# Side-chain swaps in a minibinder against a Microbacteriaceae GAF domain-containing protein

The starting design was a 67-residue minibinder that laid two helices and a C-terminal tail against its target, a GAF domain-containing protein from Microbacteriaceae. All structures and binding outcomes here were predicted by computation, and none was measured.

Target sequence: MTTIPYATLADASDDALRRLPLILFTVTVHLPGDTEVERVYSTHPEIYPVGGRKKLDPSQSSPIWNEQVVVGQRGYVGSDRAAVREFFFDWATIESLGCDSIINTPVVVEGKTIGTINFLGAQYALTEADLPVALEITEAATSAIERAWRQAG

Starting design: SDDDDDDEDDAFLTREERYERKMIRAIFRVARLITKQEEKRNGRKLTDEEIMEIVRQVVLQYLYWYI

Predicted starting complex, target first:
């Protein structure tokens, strides 16, 4: 079965909002050297602006999440407030939008994780049952994200 | 008609500085939103100390986000 790629990140976002109970959709990419990330798409740019570069700081992130999503290339699902607070330093901002569940999917090109898609919704809105749809959207978005990734460097 | 606003800020700003201005606006927007939500939940105005703690927390979270 072939996946028809989205032409743009906005198309991926629109499809995600139709198919999943989302409030917020963002995409981040890893910059050359893999020590920095940049947000390249956001449905809420007044809260989560596009652009800018953030250094990955191991003291400020969970090695468990990184080993699952970035290294292990597996999706993460956190369905309640406690799960979001466990791994995400920006939990207060997330909660201020009404979000208390999250799916993160790795974007993989030629075996390398080049970024993540972040799907957020109300508590219990996103569950493990939604991961296959999130992964399908991620696969279809990969070419558009790769273009943004190459432009970010 | 032209306003005599200080548009020179854009002309002197790097890409990183323009992003930082967007971040500052986002921080204030979020801090204001959280403050309003807490005041509604608690049925009272928050003190200056409570508001400053919300601002500090939001600033720190914007420095170390993942999404």
């Amino acid at each position: 079965m072939t996946t028809i790629p989205y032409a743009t990140l906005a198309d991926a976002s629109d499809d995600a909002l139709r198919r999943l109970p989302l409030i917020l959709f963002t995409v981040t990419v890893h910059l050359p050297g893999d020590t920095e990330v940049e947000r390249v798409y956001s449905t809420h740019p007044e809260i989560y602006p596009v652009g800018g570069r953030k250094k990955l700081d191991p003291s400020q992130s969970s090695p468990i999440w990184n080993e699952q999503v970035v290294v292990g290339q597996r999706g993460y699902v956190g369905s309640d407030r406690a799960a979001v607070r466990e791994f995400f330093f920006d939990w207060a901002t997330i909660e201020s939008l009404g979000c208390d569940s999250i799916i993160n999917t790795p974007v993989v090109v030629e075996g390398k994780t080049i970024g993540t898609i972040n799907f957020l919704g109300a508590q219990y809105a996103l569950t493990e049952a939604d991961l296959p749809v999130a992964l399908e959207i991620t696969e279809a978005a990969t070419s558009a994200i790769e273009r943004a990734w190459r432009q970010a460097g | 008609s032209d306003d005599d606003d200080d548009d020179e800020d854009d002309a002197f700003l790097t890409r990183e500085e323009r992003y930082e201005r967007k971040m500052i606006r986002a921080i204030f927007r979020v801090a204001r939103l959280i403050t309003k939500q807490e005041e509604k939940r608690n049925g009272r105005k928050l003190t200056d100390e409570e508001i400053m703690e919300i601002v500090r927390q939001v600033v720190l979270q914007y420095l170390y986000w993942y999404i």

Along binder helix 1, Y19 lay on the target's P49–G52 loop, K22, A26, R29 and V30 followed the surface around target P49, I47 and E46, and I34 and Q37 reached target S96. From helix 2, Q61 hydrogen-bonded to the backbone of target F89 and A92. The tail ended in I67, which sat in a pocket lined by target Y48, F88, I94, N118 and L120.

Each mutant was made from the best design so far, the incumbent, and compared with it. Swap positions always refer to the binder.

## 1. Y to N at position 19

In the modelled complex, Y to N at position 19 was a strongly affinity-reducing change. The tyrosine had covered target P49, V50, G51 and G52, whereas asparagine reached only G51, hydrogen-bonding to its backbone. That bond probably could not replace a broad ring lying on a flat, glycine-rich loop. The starting design remained the incumbent.

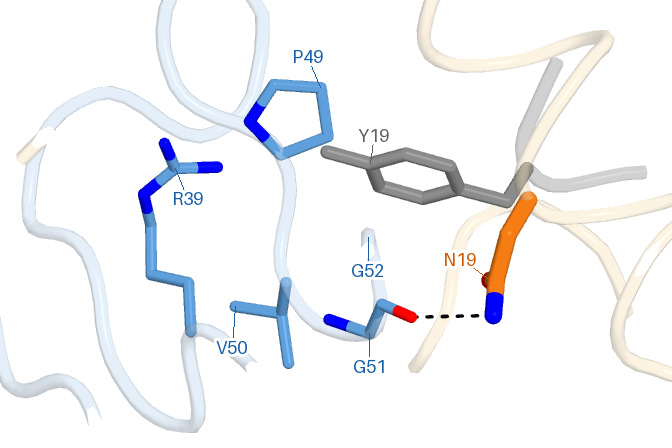
Y to N at position 19 beside target P49–G52, with the old side chain gray, the new one orange and target residues blue. In every panel, a dashed line is a polar contact in that particular model; a bond that most other predictions lack is treated as absent in the text.

## 2. I to H at position 67

With I to H at position 67, predicted affinity fell far below the incumbent's. Isoleucine had nestled among target Y48, F88, I94 and L120, but the mutant could not be placed reliably, so its contacts are unknown. A polar ring may be a poor match for this largely hydrophobic pocket. The swap was dropped.

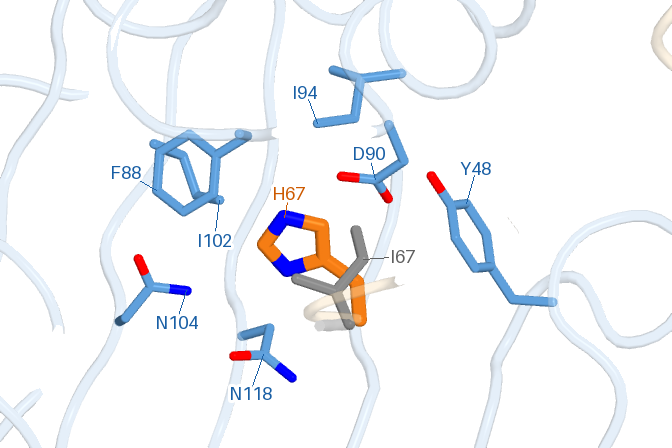
I to H at position 67, with target Y48, F88, I94 and N118.

## 3. M to E at position 23

There was reason to expect that M to E at position 23 made binding stronger. Methionine had only grazed target P49, while glutamate formed a salt bridge with target K54. The charge pair apparently outweighed the loss of backbone hydrogen bonds from binder W65 to target K54 and from binder I67 to target T26. This mutant became the incumbent.

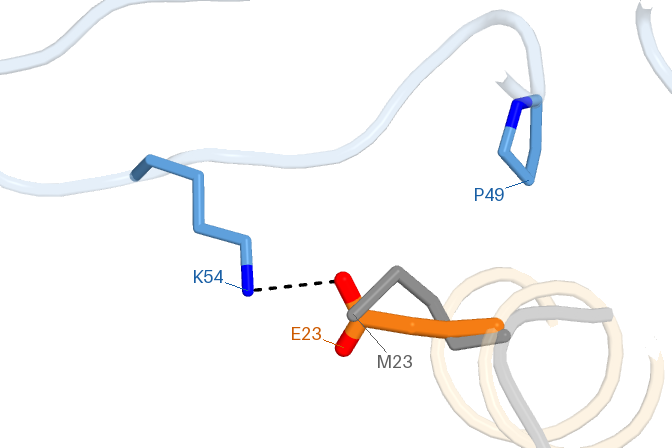
M to E at position 23, with target P49 and K54.

## 4. L to Y at position 33

The mutant with L to Y at position 33 was predicted to bind much worse. Leucine had made only light contact with target I47 and S96, and the tyrosine version had no dependable placement on the target. The larger ring may not fit at this edge of the interface. Leucine stayed.

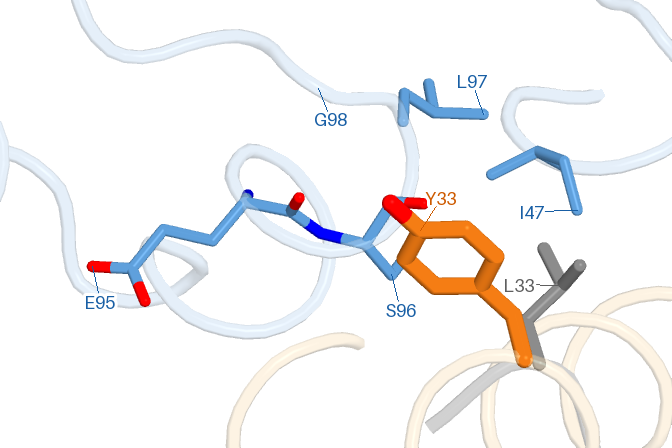
L to Y at position 33, laid onto the incumbent's pose near target I47, E95 and S96.

## 5. Y to K at position 19, L to Q at position 60

Under Y to K at position 19 and L to Q at position 60, computed affinity moved sharply downward. Binder Y19 had rested on the target's P49–G52 loop and binder L60 had brushed target F89, but the mutant's binding mode was uncertain. Loss of the ring is a plausible cause, given mutant 1, though the swaps were not separated. Neither was kept.

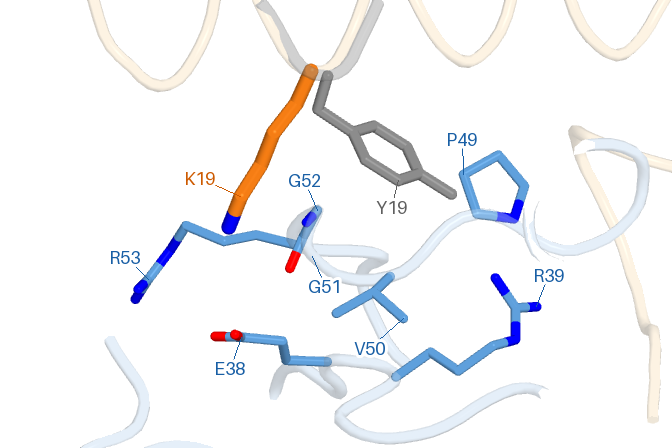
Y to K at position 19, laid onto the incumbent's pose near target E38, R39 and P49–R53.

## 6. Y to M at position 62, L to Q at position 63

Together, Y to M at position 62 and L to Q at position 63 were predicted to enhance affinity. Methionine kept the packing on target T93 and the backbone hydrogen bond to target K54, but gave up tyrosine's bond to the backbone of target I47. Position 63 hardly touched target K54 before or after.

Elsewhere, binder Y66 gained packing on target L56 and F88, while binder Q61 lost packing on target A92 and hydrogen bonding to target T93. A flexible methionine may have let the tail settle better, but neither swap can be credited alone. Both were carried forward.

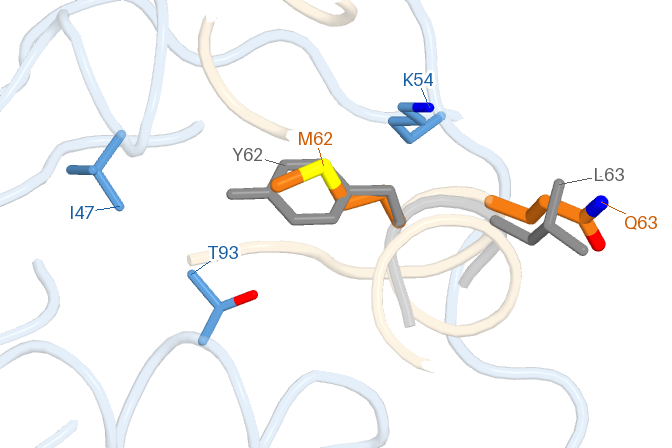
Y to M at position 62 and L to Q at position 63, with target I47, K54 and T93.

## 7. Q to V at position 61, I to L at position 67

After Q to V at position 61 and I to L at position 67, modelled affinity was greatly diminished. Valine still lay against target F89 and D90, but lacked glutamine's hydrogen bonds to the backbone of target F89 and A92. Binder I34 and Q37 also lost hold of target S96. Leucine kept all of isoleucine's pocket contacts, so suspicion falls more on position 61, without clearing leucine. The incumbent stood.

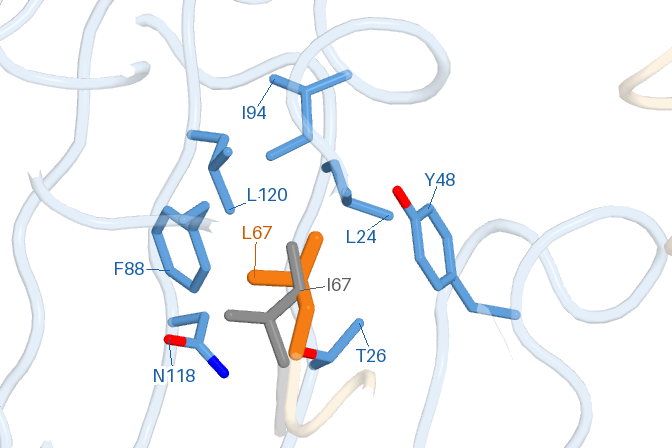
I to L at position 67, with target Y48, F88, I94, N118 and L120.

## 8. Y to A at position 19, L to M at position 33

Binding was expected to be far weaker with Y to A at position 19 and L to M at position 33. Alanine only skimmed target G51 and G52, leaving P49 and V50 out of reach, while methionine lay on target S96 as leucine had in the incumbent. A new salt bridge between binder E16 and target R53 did not rescue the mutant. The missing ring was again the likelier cause, and both swaps were discarded.

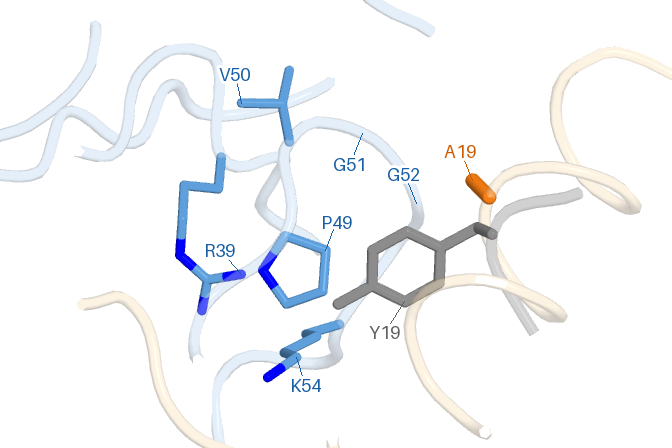
Y to A at position 19, with target P49, V50, G51 and G52.

## 9. L to F at position 60, I to V at position 67

The mutant with L to F at position 60 and I to V at position 67 was predicted to bind about as well as the incumbent. Phenylalanine packed against target F89, which leucine had scarcely reached. The shorter valine stayed in the pocket but no longer touched target F88. A gain and a loss may have cancelled, or both may have mattered little. The incumbent was retained.

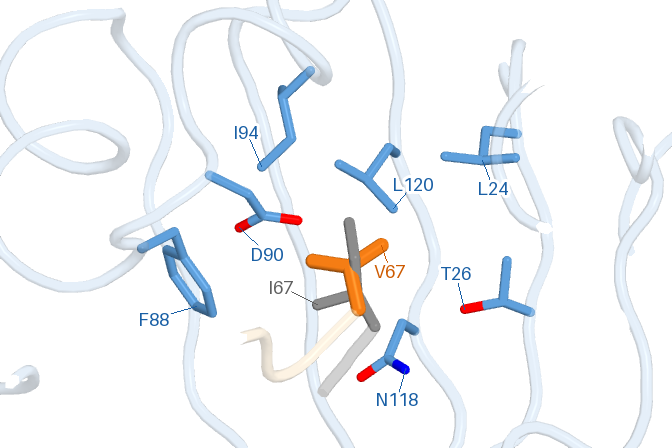
I to V at position 67, with target F88, I94, N118 and L120.

## 10. V to T at position 30, Q to W at position 61, Y to E at position 64

Under V to T at position 30, Q to W at position 61 and Y to E at position 64, predicted affinity dropped steeply. Threonine kept target T93 but lost I47. Tryptophan kept the hydrogen bond to the backbone of target F89 but lost the one to A92. Glutamate made only glancing contacts where tyrosine had lain on target K55, D57, P58 and F89. Any of these losses could have contributed, and none of the swaps was kept.

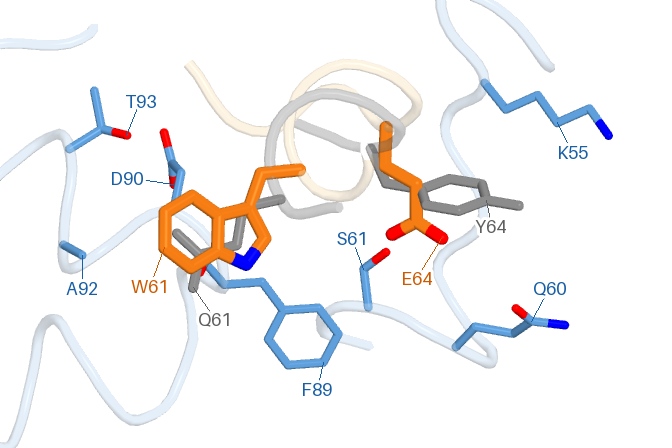
Q to W at position 61 and Y to E at position 64, with target K55, F89, D90 and A92.

## 11. Q to N at position 61

On its own, Q to N at position 61 was computed to reduce affinity heavily. Asparagine still packed against target F89 and D90, but the hydrogen bonds to the backbone of target F89 and A92 disappeared. It carries the same amide as glutamine on a chain one carbon shorter, which suggests that reach matters here. Glutamine stayed.

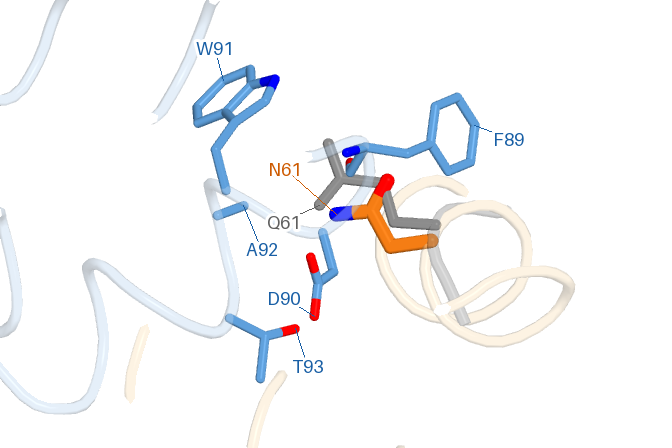
Q to N at position 61, with target F89, D90, A92 and T93.

## 12. L to Y at position 33, L to V at position 60

With L to Y at position 33 and L to V at position 60, predicted affinity was much lower than the incumbent's. Tyrosine touched target E95 as well as S96, and valine packed against target F89. However, binder I34 and Q37 lost target S96, and binder A26 lost target P49. The bulky ring may have nudged helix 1 out of place, which would also fit mutant 4. The pair was dropped.

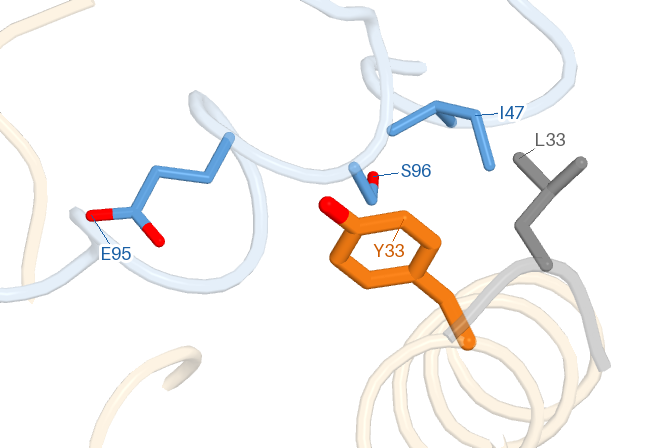
L to Y at position 33, with target I47, E95 and S96.

## 13. R to M at position 29, L to Y at position 33

There was reason to expect much weaker binding from R to M at position 29 with L to Y at position 33. Methionine kept arginine's packing on target E46 and I47. Tyrosine again reached target E95, and the same helix 1 contacts vanished as in mutant 12. The repetition points to the shared tyrosine and leaves the effect of methionine unresolved. Neither swap went forward.

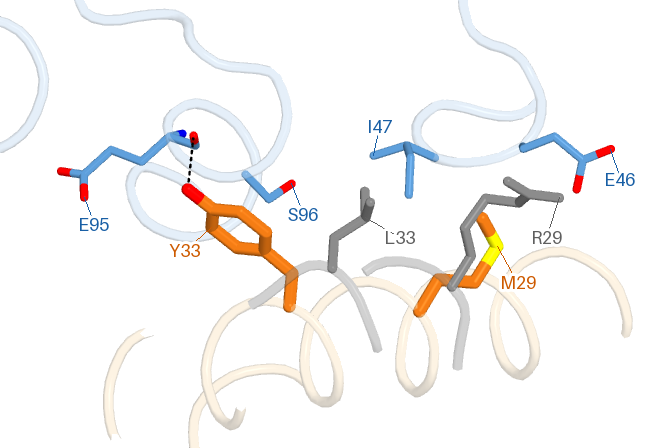
R to M at position 29 and L to Y at position 33, with target E46, I47, E95 and S96.

## 14. M to F at position 62

The mutant with M to F at position 62 was modelled as binding worse. Both residues packed against target T93 and made a backbone hydrogen bond to target K54, so the contacts do not explain the difference. Alongside mutant 6, the result hints that a flexible chain suits this spot better than a ring. Methionine stayed.

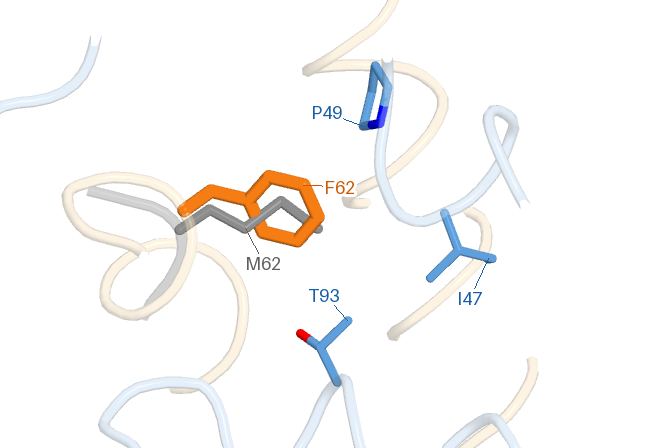
M to F at position 62, with target I47, P49 and T93.

## 15. L to Y at position 60, W to S at position 65, Y to I at position 66

Under L to Y at position 60, W to S at position 65 and Y to I at position 66, predicted affinity moved upward. Binder Y60 packed against target F89, which leucine had only brushed. Where the binder's tryptophan had leaned on target R39 and K54, serine hydrogen-bonded to target R39 and D90. Isoleucine kept the backbone bond to target T28 and the packing on target W65 and F88, but lost target L56. Binder M62 also gained contact with target Y48.

A small hydroxyl plausibly suits the charged pair, as a ring suits target F89, but the individual contributions are unknown. This mutant became the incumbent.

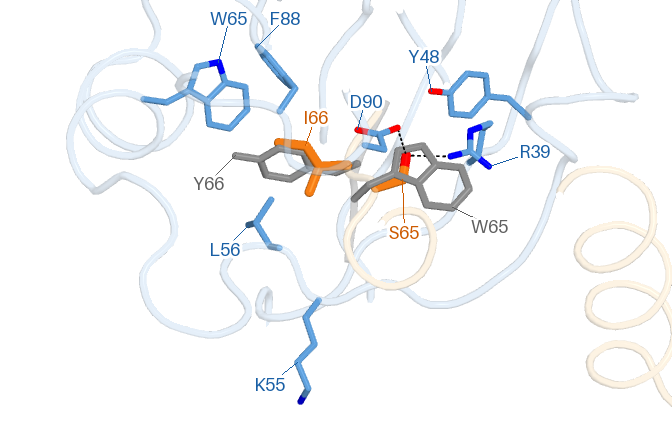
W to S at position 65 and Y to I at position 66, with target R39, L56, W65, F88 and D90.

## 16. Y to F at position 19

In the modelled complex, Y to F at position 19 was a roughly affinity-neutral change. Phenylalanine covered target P49–G52 just as tyrosine had, although binder A26 slipped off target P49. The ring therefore seems to do the work here, with little help from the hydroxyl. The incumbent kept its tyrosine.

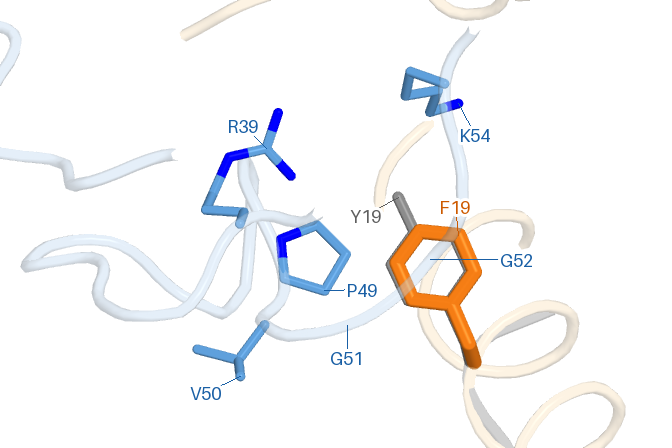
Y to F at position 19, with target P49, V50, G51 and G52.

## 17. I to Y at position 67

After I to Y at position 67, computed affinity was severely diminished. Tyrosine kept the backbone hydrogen bond to target R39 and touched target F88 and N118, but lost Y48, I94 and L120. Binder M62 also lost target Y48, and binder I66 traded target F88 for V37. The ring was probably too large to seat in the pocket, and the swap was discarded.

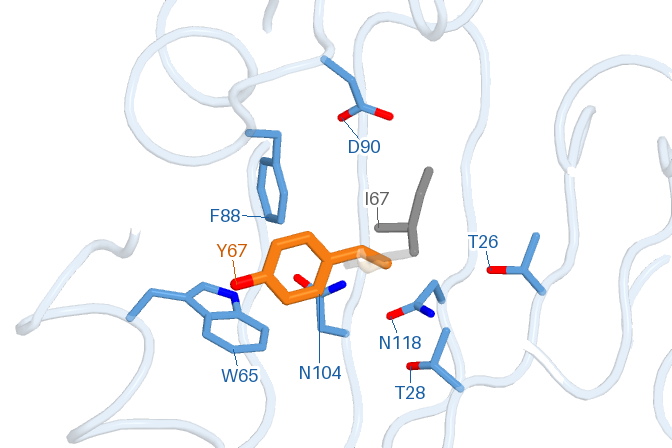
I to Y at position 67, with target T26, W65, F88 and N118.

## The final design

The best design was mutant 15, which carried E23, Y60, M62, Q63, S65 and I66 as its changes from the start. It was predicted to bind far better than the starting design. Its interface was modelled with confidence and also included a salt bridge between binder R15 and target E38.

Final design: SDDDDDDEDDAFLTREERYERKEIRAIFRVARLITKQEEKRNGRKLTDEEIMEIVRQVVYQMQYSII

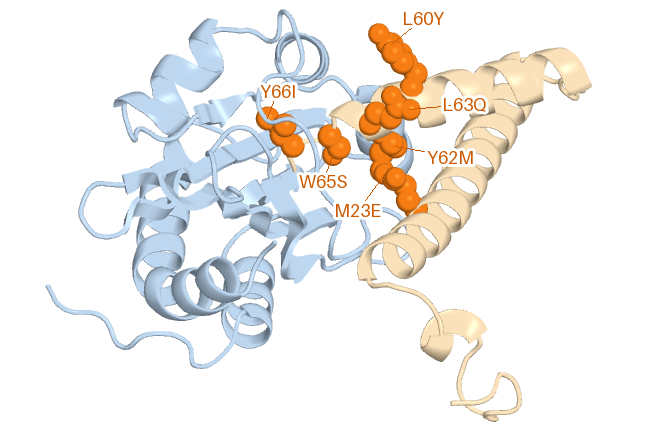
The final complex, with the target pale blue, the binder pale orange and side chains that differ from the start as orange spheres.

## What this target wants from a binder

The predictions favor an aromatic ring at binder position 19 to cover the target's P49–G52 loop, glutamine at 61 to reach the backbone of target F89 and A92, and a compact aliphatic residue at 67 to fill the hydrophobic pocket. Isoleucine served there, and valine was tolerated alongside binder F60. Glutamate at 23, paired with target K54, was the only swap to raise predicted affinity by itself.

They also favor methionine over phenylalanine at 62 and, as a group, tyrosine at 60, serine at 65 and isoleucine at 66. They argue against removing the ring at 19, shortening the side chain at 61, placing histidine or tyrosine at 67, and putting tyrosine at 33, where an added contact came with losses along helix 1.